Nanobody mutants against a YtkA-like protein

The target is a YtkA-like protein from Pseudomonadota.

Target sequence: MEQETRTGEGIVAVRLIRKTDGSLVPDAVIFATRLDMQPDGMEGMKTSIEPLPSTEPGLYRFKVNLTMEGGWRLSLAAKIQGETGTLESRLTLKALP

Starting nanobody, numbered sequentially along the chain: QVQLVESGGGLVQAGGSLRLSCAASGRTSSIYIVAWFRRAPGKEREFVAAIKWISGGTYYTDSVKGRFTISRDHAKNTVSLQMNSLRPEDTAVYYCAATSSRRASRSSFSSWGQGTRVTVSA

This is the structural model for those sequences.
Amino acid sequence: MEQETRTGEGIVAVRLIRKTDGSLVPDAVIFATRLDMQPDGMEGMKTSIEPLPSTEPGLYRFKVNLTMEGGWRLSLAAKIQGETGTLESRLTLKALP
Amino acid sequence: QVQLVESGGGLVQAGGSLRLSCAASGRTSSIYIVAWFRRAPGKEREFVAAIKWISGGTYYTDSVKGRFTISRDHAKNTVSLQMNSLRPEDTAVYYCAATSSRRASRSSFSSWGQGTRVTVSA
Repeated sequence: MEQETRTGEGIVAVRLIRKTDGSLVPDAVIFATRLDMQPDGMEGMKTSIEPLPSTEPGLYRFKVNLTMEGGWRLSLAAKIQGETGTLESRLTLKALP
Repeated sequence: QVQLVESGGGLVQAGGSLRLSCAASGRTSSIYIVAWFRRAPGKEREFVAAIKWISGGTYYTDSVKGRFTISRDHAKNTVSLQMNSLRPEDTAVYYCAATSSRRASRSSFSSWGQGTRVTVSA
């Protein structure tokens, strides 16, 4: 299910949860992000994304600027402190006028 | 209807530059976005760059960012693609396309030029 939001500047929050037990991931270090229009087949059309301070454990917030109507994909990569490997997550957004 | 005609293609050595031009005619007031796509032999068309016709906002695929510049000239109804630091992998037929849709999905580009060939030799 894609989330709906408006074009222009906004805030998107992502909640990271462990698959094993559904618990929050409070100490992820996000090291890569991308926001592009892959859902509309236009992955080269991307825009800025900036991390914001977390307001609660396991919630990761981003300032975004959705510069066009249509489908957007937010992709992130993170390390969880004390664990090996990389967590990858994607969120689909629908930008409305 | 909007008609699009590309020009400026040719043969150039790696590291060189070319400037492509796309002349728009017809109902140009309906244009929302003009984009350049390219197709290398044996591959599908891929997005290169786009510009919002009125606002001037620009977009670039990762492999050309910093080397290519898209611009528009409303007085001449043209869009240009300045291609610098060309590489052999930039070899392709380059197409200009336009959409009146506020959603720039791949299928929304309804007006296409015939293409101009760019060959970059090693």

Every structure and every change in binding described here is a computed prediction, not a measurement.

Quick check on S to K at position 105 of the nanobody: predicted gain, loss, or wash?

Result: A predicted gain. This CDR3 residue lies against target D40 both before and after the replacement. A positive lysine may suit the acidic neighbor, although no salt bridge appears. The mutant becomes the running best.

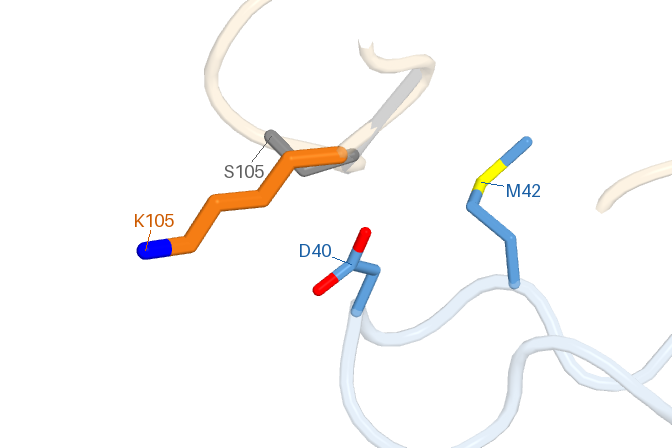
S to K at position 105 near target D40 and M42, with the old side chain gray, the new one orange and target residues blue. These views use one predicted model apiece and draw its polar contacts as dashes; the text counts only contacts that most of the models share.

Should I expect I to V at position 33 to boost binding?

Result: Yes, a boost is predicted. In CDR1, isoleucine rests against target M68, while the shorter valine only grazes it, and binder A104 loses contact with target M45. The contacts do not explain the gain, though a smaller side chain may ease crowding. V33 joins K105 in the running best.

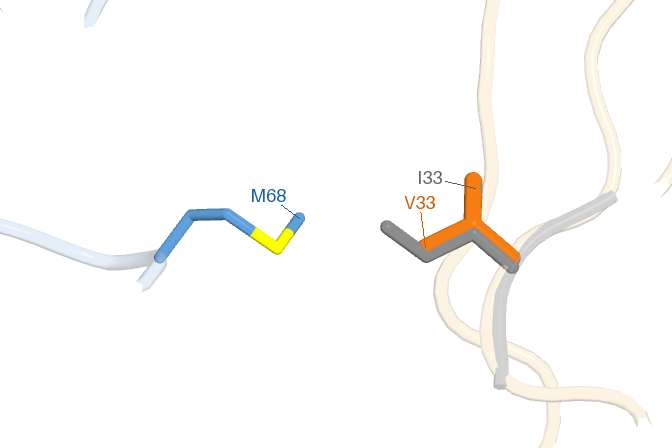
I to V at position 33, beside target M68.

With Y to F at position 32, G to I at position 57 and K to S at position 105, is the mutant predicted to bind more tightly than the running best?

Result: Yes, more tightly in the prediction. In CDR2, glycine has no steady partner, whereas I57 reaches target T67. Position 32 in CDR1 still only brushes target M68, and the restored S105 stays against target D40. The added packing is a plausible cause, but no replacement is tested alone. All three carry forward.

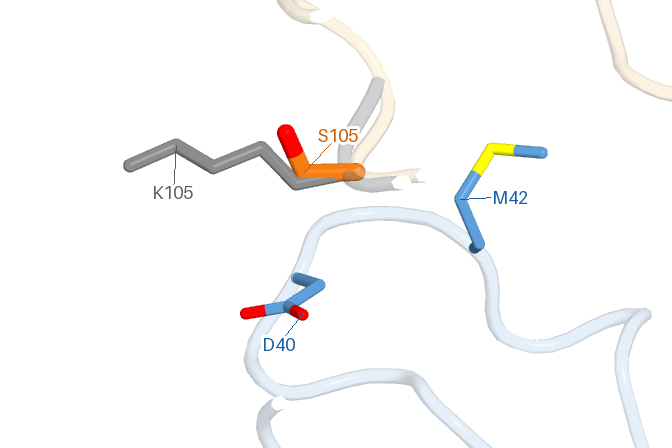
K to S at position 105, with target D40 and M42.

How would you describe the impact on binding of I to T at position 57, R to H at position 103 and S to R at position 105?

Result: Strongly negative, by prediction. The mutant cannot be placed reliably on the target. In the running best, R103 of CDR3 lies against target D40, E69 and G70 and forms a salt bridge with D40. Shorter, mostly neutral histidine would probably lose that bridge, though the other replacements may also hurt. None is kept.

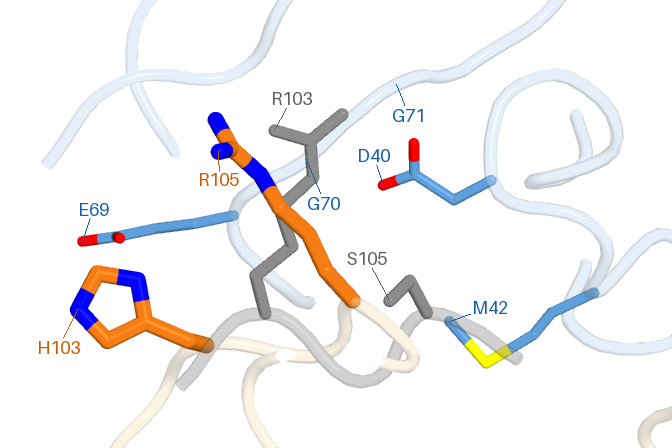
R to H at position 103 and S to R at position 105, with target D40, M42, E69 and G70.

Gain, loss, or wash: what is predicted for R to Y at position 102?

Result: A large predicted loss, with no dependable binding geometry. In the running best, R102 of CDR3 forms a salt bridge with target E69. Tyrosine offers a rigid, neutral ring, so this single replacement suggests that arginine's charge and flexible reach matter here. R102 stays.

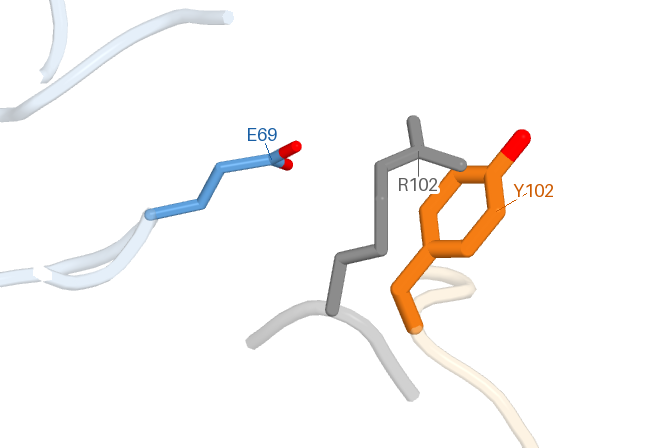
R to Y at position 102 near target E69, overlaid on the earlier design's pose.

Should I expect better binding from I to Y at position 57, Y to I at position 59 and R to N at position 103?

Result: No, expect a steep decline. The mutant's position on the target is uncertain. Binder Y59, in CDR2, normally nestles against target M45, T67 and M68 and hydrogen bonds to T67, including its backbone. Isoleucine's side chain cannot make those bonds, and N103 has no charge to offer target D40. Either could contribute, as could the bulkier Y57. The running best stands.

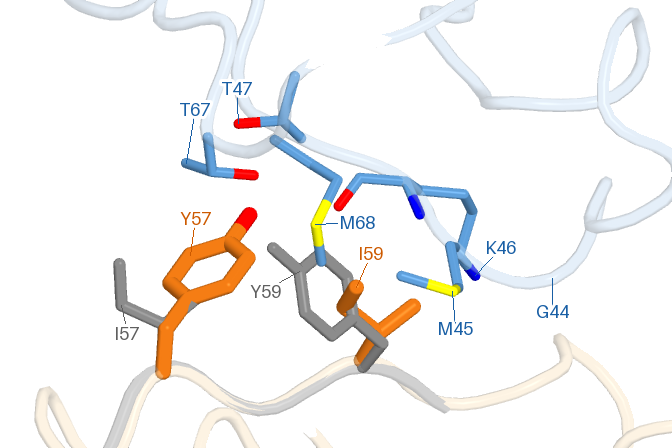
Y to I at position 59 and I to Y at position 57, overlaid on the earlier pose near target M45, T67 and M68.

Does the mutant with I to Q at position 57, Y to S at position 59 and R to H at position 103 have tighter predicted binding than the running best?

Result: No, its predicted binding is far weaker, and no convincing complex emerges. Serine keeps a hydroxyl but lacks the ring that spans target M45 and M68. The hydrophobic contact of binder I57 and the salt bridge of binder R103 are also at risk, so the blame cannot be divided. The mutant is set aside.

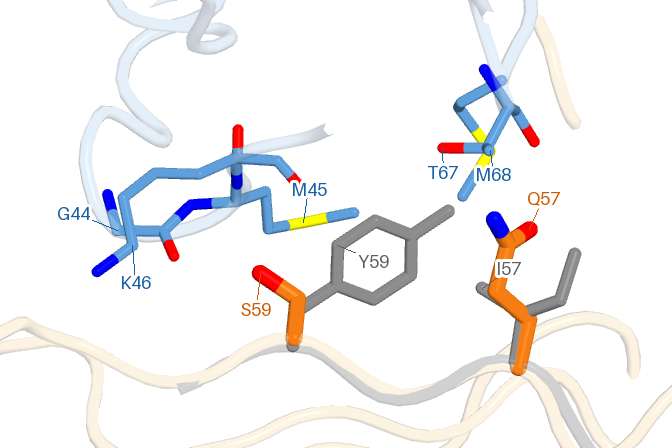
Y to S at position 59 and I to Q at position 57, overlaid on the earlier pose near target M45, T67 and M68.

What impact would you expect from F to W at position 32, Y to W at position 59 and R to K at position 102?

Result: A strongly negative one is predicted. W32, like F32, hardly reaches target M68. W59 keeps the packing and a hydrogen bond to target T67 but loses the bond to its backbone. K102 only skims target M68 and E69, and the salt bridge is gone. Keeping aromatic character and charge seems insufficient when the geometry changes, though the effects are not separated. None carries forward.

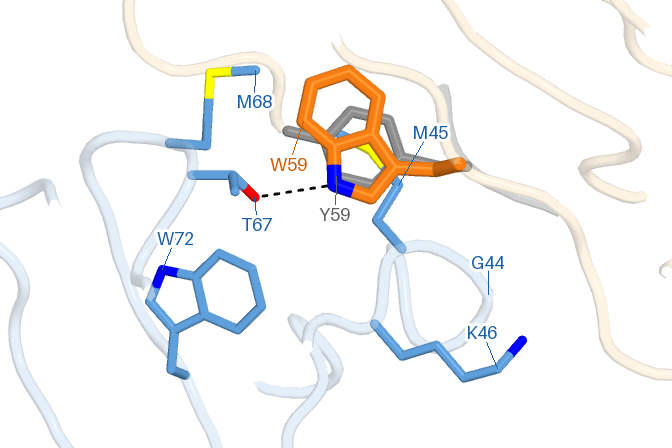
Y to W at position 59, with target M45, K46, T67 and M68.

Quick check on R to Q at position 102, S to G at position 105 and F to Y at position 109: gain, loss, or wash?

Result: A large loss is predicted, and the bound arrangement is unclear. All three lie in CDR3. Glutamine cannot form a salt bridge with target E69, glycine may loosen the loop beside target D40, and tyrosine adds a polar group where F109 meets target M42. Any of these could matter, and the running best is unchanged.

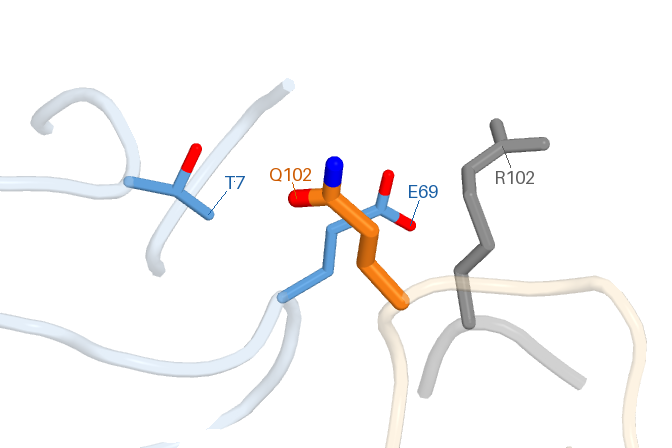
R to Q at position 102, with target T7 and E69.

Should I expect a boost from I to V at position 57, R to G at position 103 and S to T at position 105?

Result: No, expect a sharp drop. The mutant has no trustworthy placement. Glycine removes the whole side chain that pairs with target D40 and probably makes CDR3 more flexible. That is the most drastic chemical change, but the milder ones beside target T67 and D40 cannot be cleared. All three are dropped.

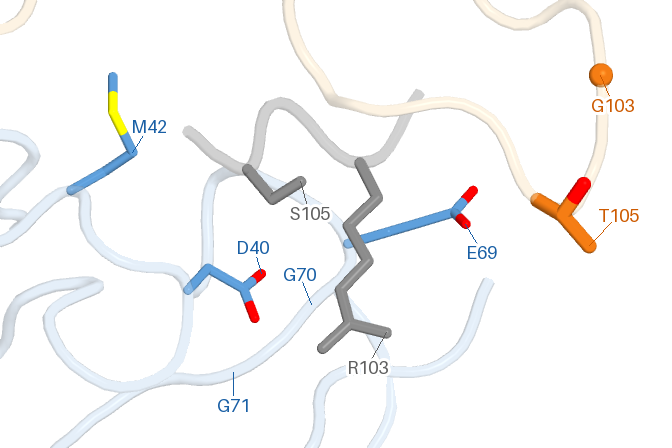
R to G at position 103 and S to T at position 105, overlaid on the earlier pose near target D40, E69 and G70.

Is a mutant with Y to F at position 59, R to Y at position 103 and S to G at position 105 expected to bind more tightly than the running best?

Result: No, it is expected to bind far less tightly, and its contacts cannot be assigned. F59 retains the ring but lacks the hydroxyl for hydrogen bonding to target T67, while Y103 cannot balance the charge of target D40. Lost polar interactions are a reasonable explanation, perhaps compounded by a looser loop at G105. The running best holds.

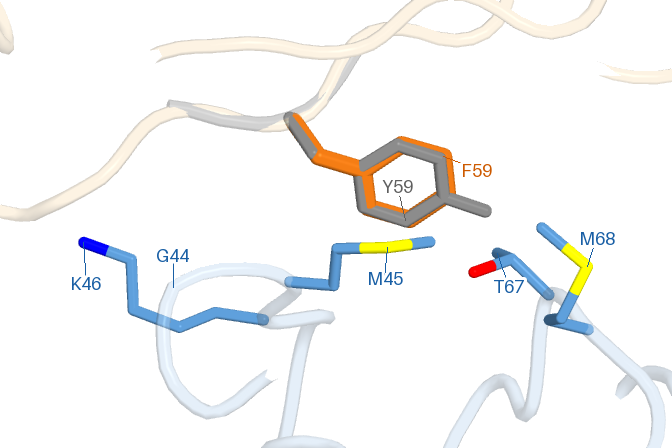
Y to F at position 59, overlaid on the earlier pose near target M45, T67 and M68.

How would you describe the impact of R to H at position 106 on binding?

Result: Very negative in the prediction, with no well-defined complex. R106 in CDR3 makes a backbone-to-backbone hydrogen bond with target D40 and lies along target G41 and M42. Histidine has the same backbone atoms, which suggests that the long arginine side chain helps seat this stretch of loop. R106 is retained.

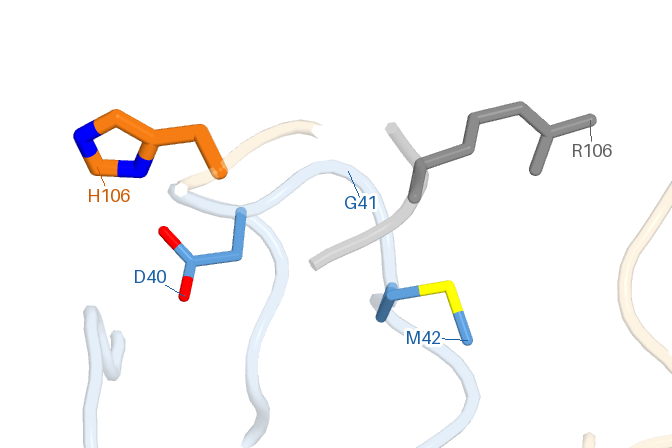
R to H at position 106, overlaid on the earlier pose near target D40, G41 and M42.

Is I to K at position 57 a predicted gain, loss, or wash?

Result: A large predicted loss, leaving the nanobody without a reliable fit. Isoleucine presents a compact, branched hydrocarbon to target T67. Lysine probably packs less well and brings a charge that is costly to shield from water. This single replacement shows that the prediction is sensitive to position 57, and I57 stays.

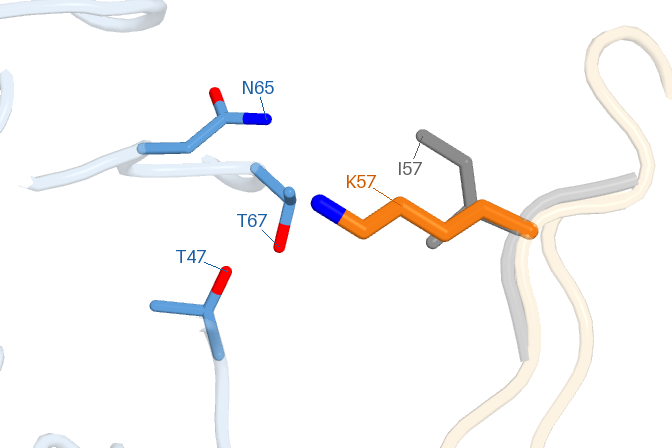
I to K at position 57, overlaid on the earlier pose near target T47, N65 and T67.

Should I expect F to L at position 109 to strengthen binding?

Result: No, expect a large decline, with the docking left uncertain. Binder F109 contacts target M42, as do framework F37 and F47. Leucine is also hydrophobic, so the broader, flat ring may be what this methionine needs. F109 remains.

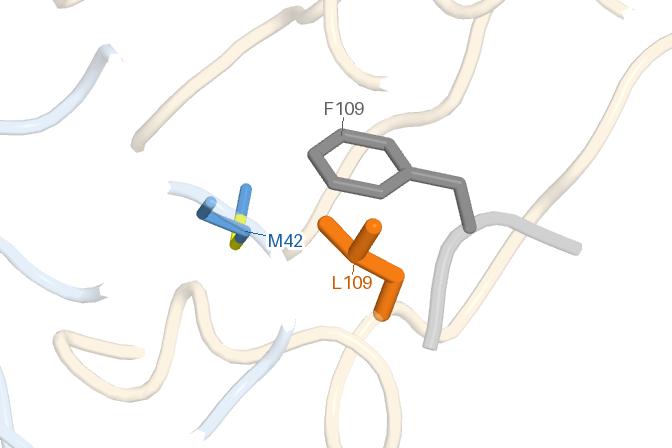
F to L at position 109, beside target M42.

With V to A at position 33, K to R at position 52 and A to G at position 104, is modelled binding tighter than for the running best?

Result: No, modelled binding is much weaker, and no clear pose results. In the running best, all three residues touch target M68, and K52 of CDR2 also hydrogen bonds to the backbone of target T67. Trimming two side chains and enlarging the third may spoil the fit around the methionine, though their separate roles are unknown. None is adopted.

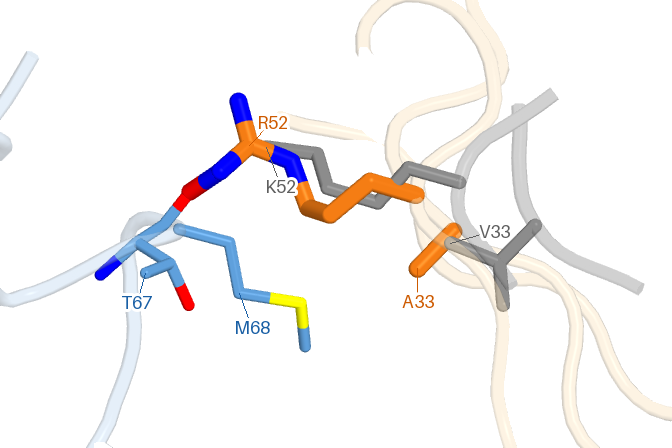
K to R at position 52 and V to A at position 33, with target T67 and M68.

What is the likely impact of R to N at position 102, R to G at position 103 and R to Y at position 106?

Result: Heavily negative, as computed, with no credible bound structure. CDR3 gives up the arginines that pair with target E69 and D40, along with the one lying over target G41 and M42. This fits a need for positive charge facing these acidic loops, without singling out one replacement. The arginines stay.

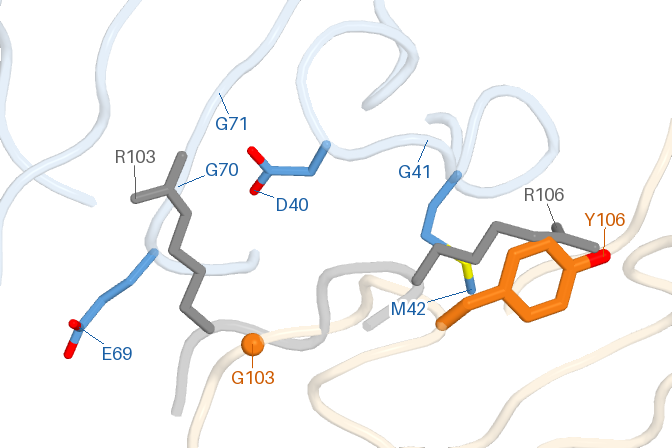
R to Y at position 106 and R to G at position 103, overlaid on the earlier pose near target D40, M42 and E69.

Quick check on V to L at position 33: gain, loss, or wash?

Result: A predicted loss. Leucine contacts target M45 instead of M68. Elsewhere, binder F37 parts from target M42, binder A104 from target M68, and binder S105 from target D40. The larger side chain seems to nudge the interface out of register, consistent with valine also outperforming isoleucine. V33 is kept.

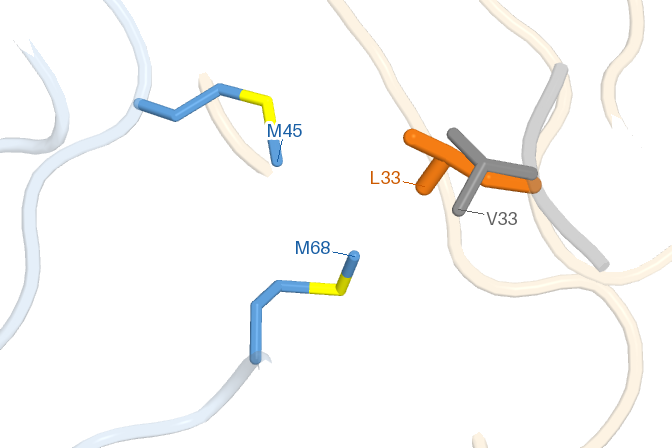
V to L at position 33, with target M45 and M68.

Is the mutant with R to I at position 106 predicted to bind more tightly than the running best?

Result: No, far less tightly by prediction. I106 loses the backbone hydrogen bond and scarcely reaches target D40 and M42. Binder Y59 also loses its contact with target M68 and its bond to the backbone of target T67. Binder R102 gains a backbone hydrogen bond with target E69 and binder A104 meets target M45, but these apparently do not compensate. The replacement is not kept.

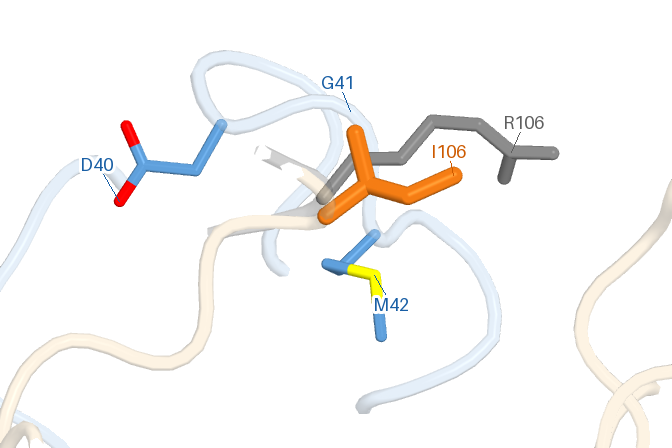
R to I at position 106, with target D40, G41 and M42.

The best design overall is the third mutant, whose predicted binding is far better than that of the start. Its net replacements are Y to F at position 32, I to V at position 33 and G to I at position 57, and its interface is modelled with confidence.

Final sequence: QVQLVESGGGLVQAGGSLRLSCAASGRTSSIFVVAWFRRAPGKEREFVAAIKWISGITYYTDSVKGRFTISRDHAKNTVSLQMNSLRPEDTAVYYCAATSSRRASRSSFSSWGQGTRVTVSA

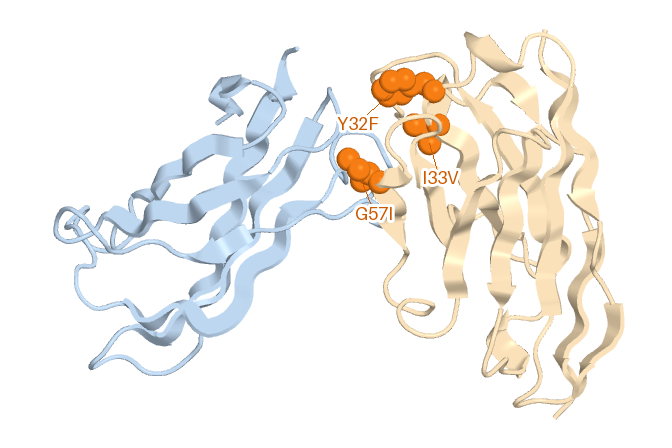
The whole final complex, with the target pale blue, the binder pale orange and side chains that differ from the start as orange spheres.

The predictions favor a binder that surrounds the target's loop methionines with well-fitted side chains and meets its acidic residues with arginine. Binder R102 and R103 pair with target E69 and D40, while binder R106 lies along target D40 to M42. Aromatic binder residues F37, F47 and F109 gather around target M42, and the small V33 and A104 meet target M68. At target T67, the favored binder combination is hydrophobic I57 with hydrogen bonding from K52 and Y59. Framework D62 forms salt bridges with target R34 and K46, though no mutant tests it.

The predictions argue against larger side chains at binder position 33, lysine at 57, tyrosine at 102, histidine or isoleucine at 106, and leucine at 109. Every mutant that alters Y59 or R103 also fares far worse, although always with other replacements present. Position 105 accommodates serine or lysine, but at the positions that carry the interface, the predictions favor keeping a side chain's shape as well as its chemical class.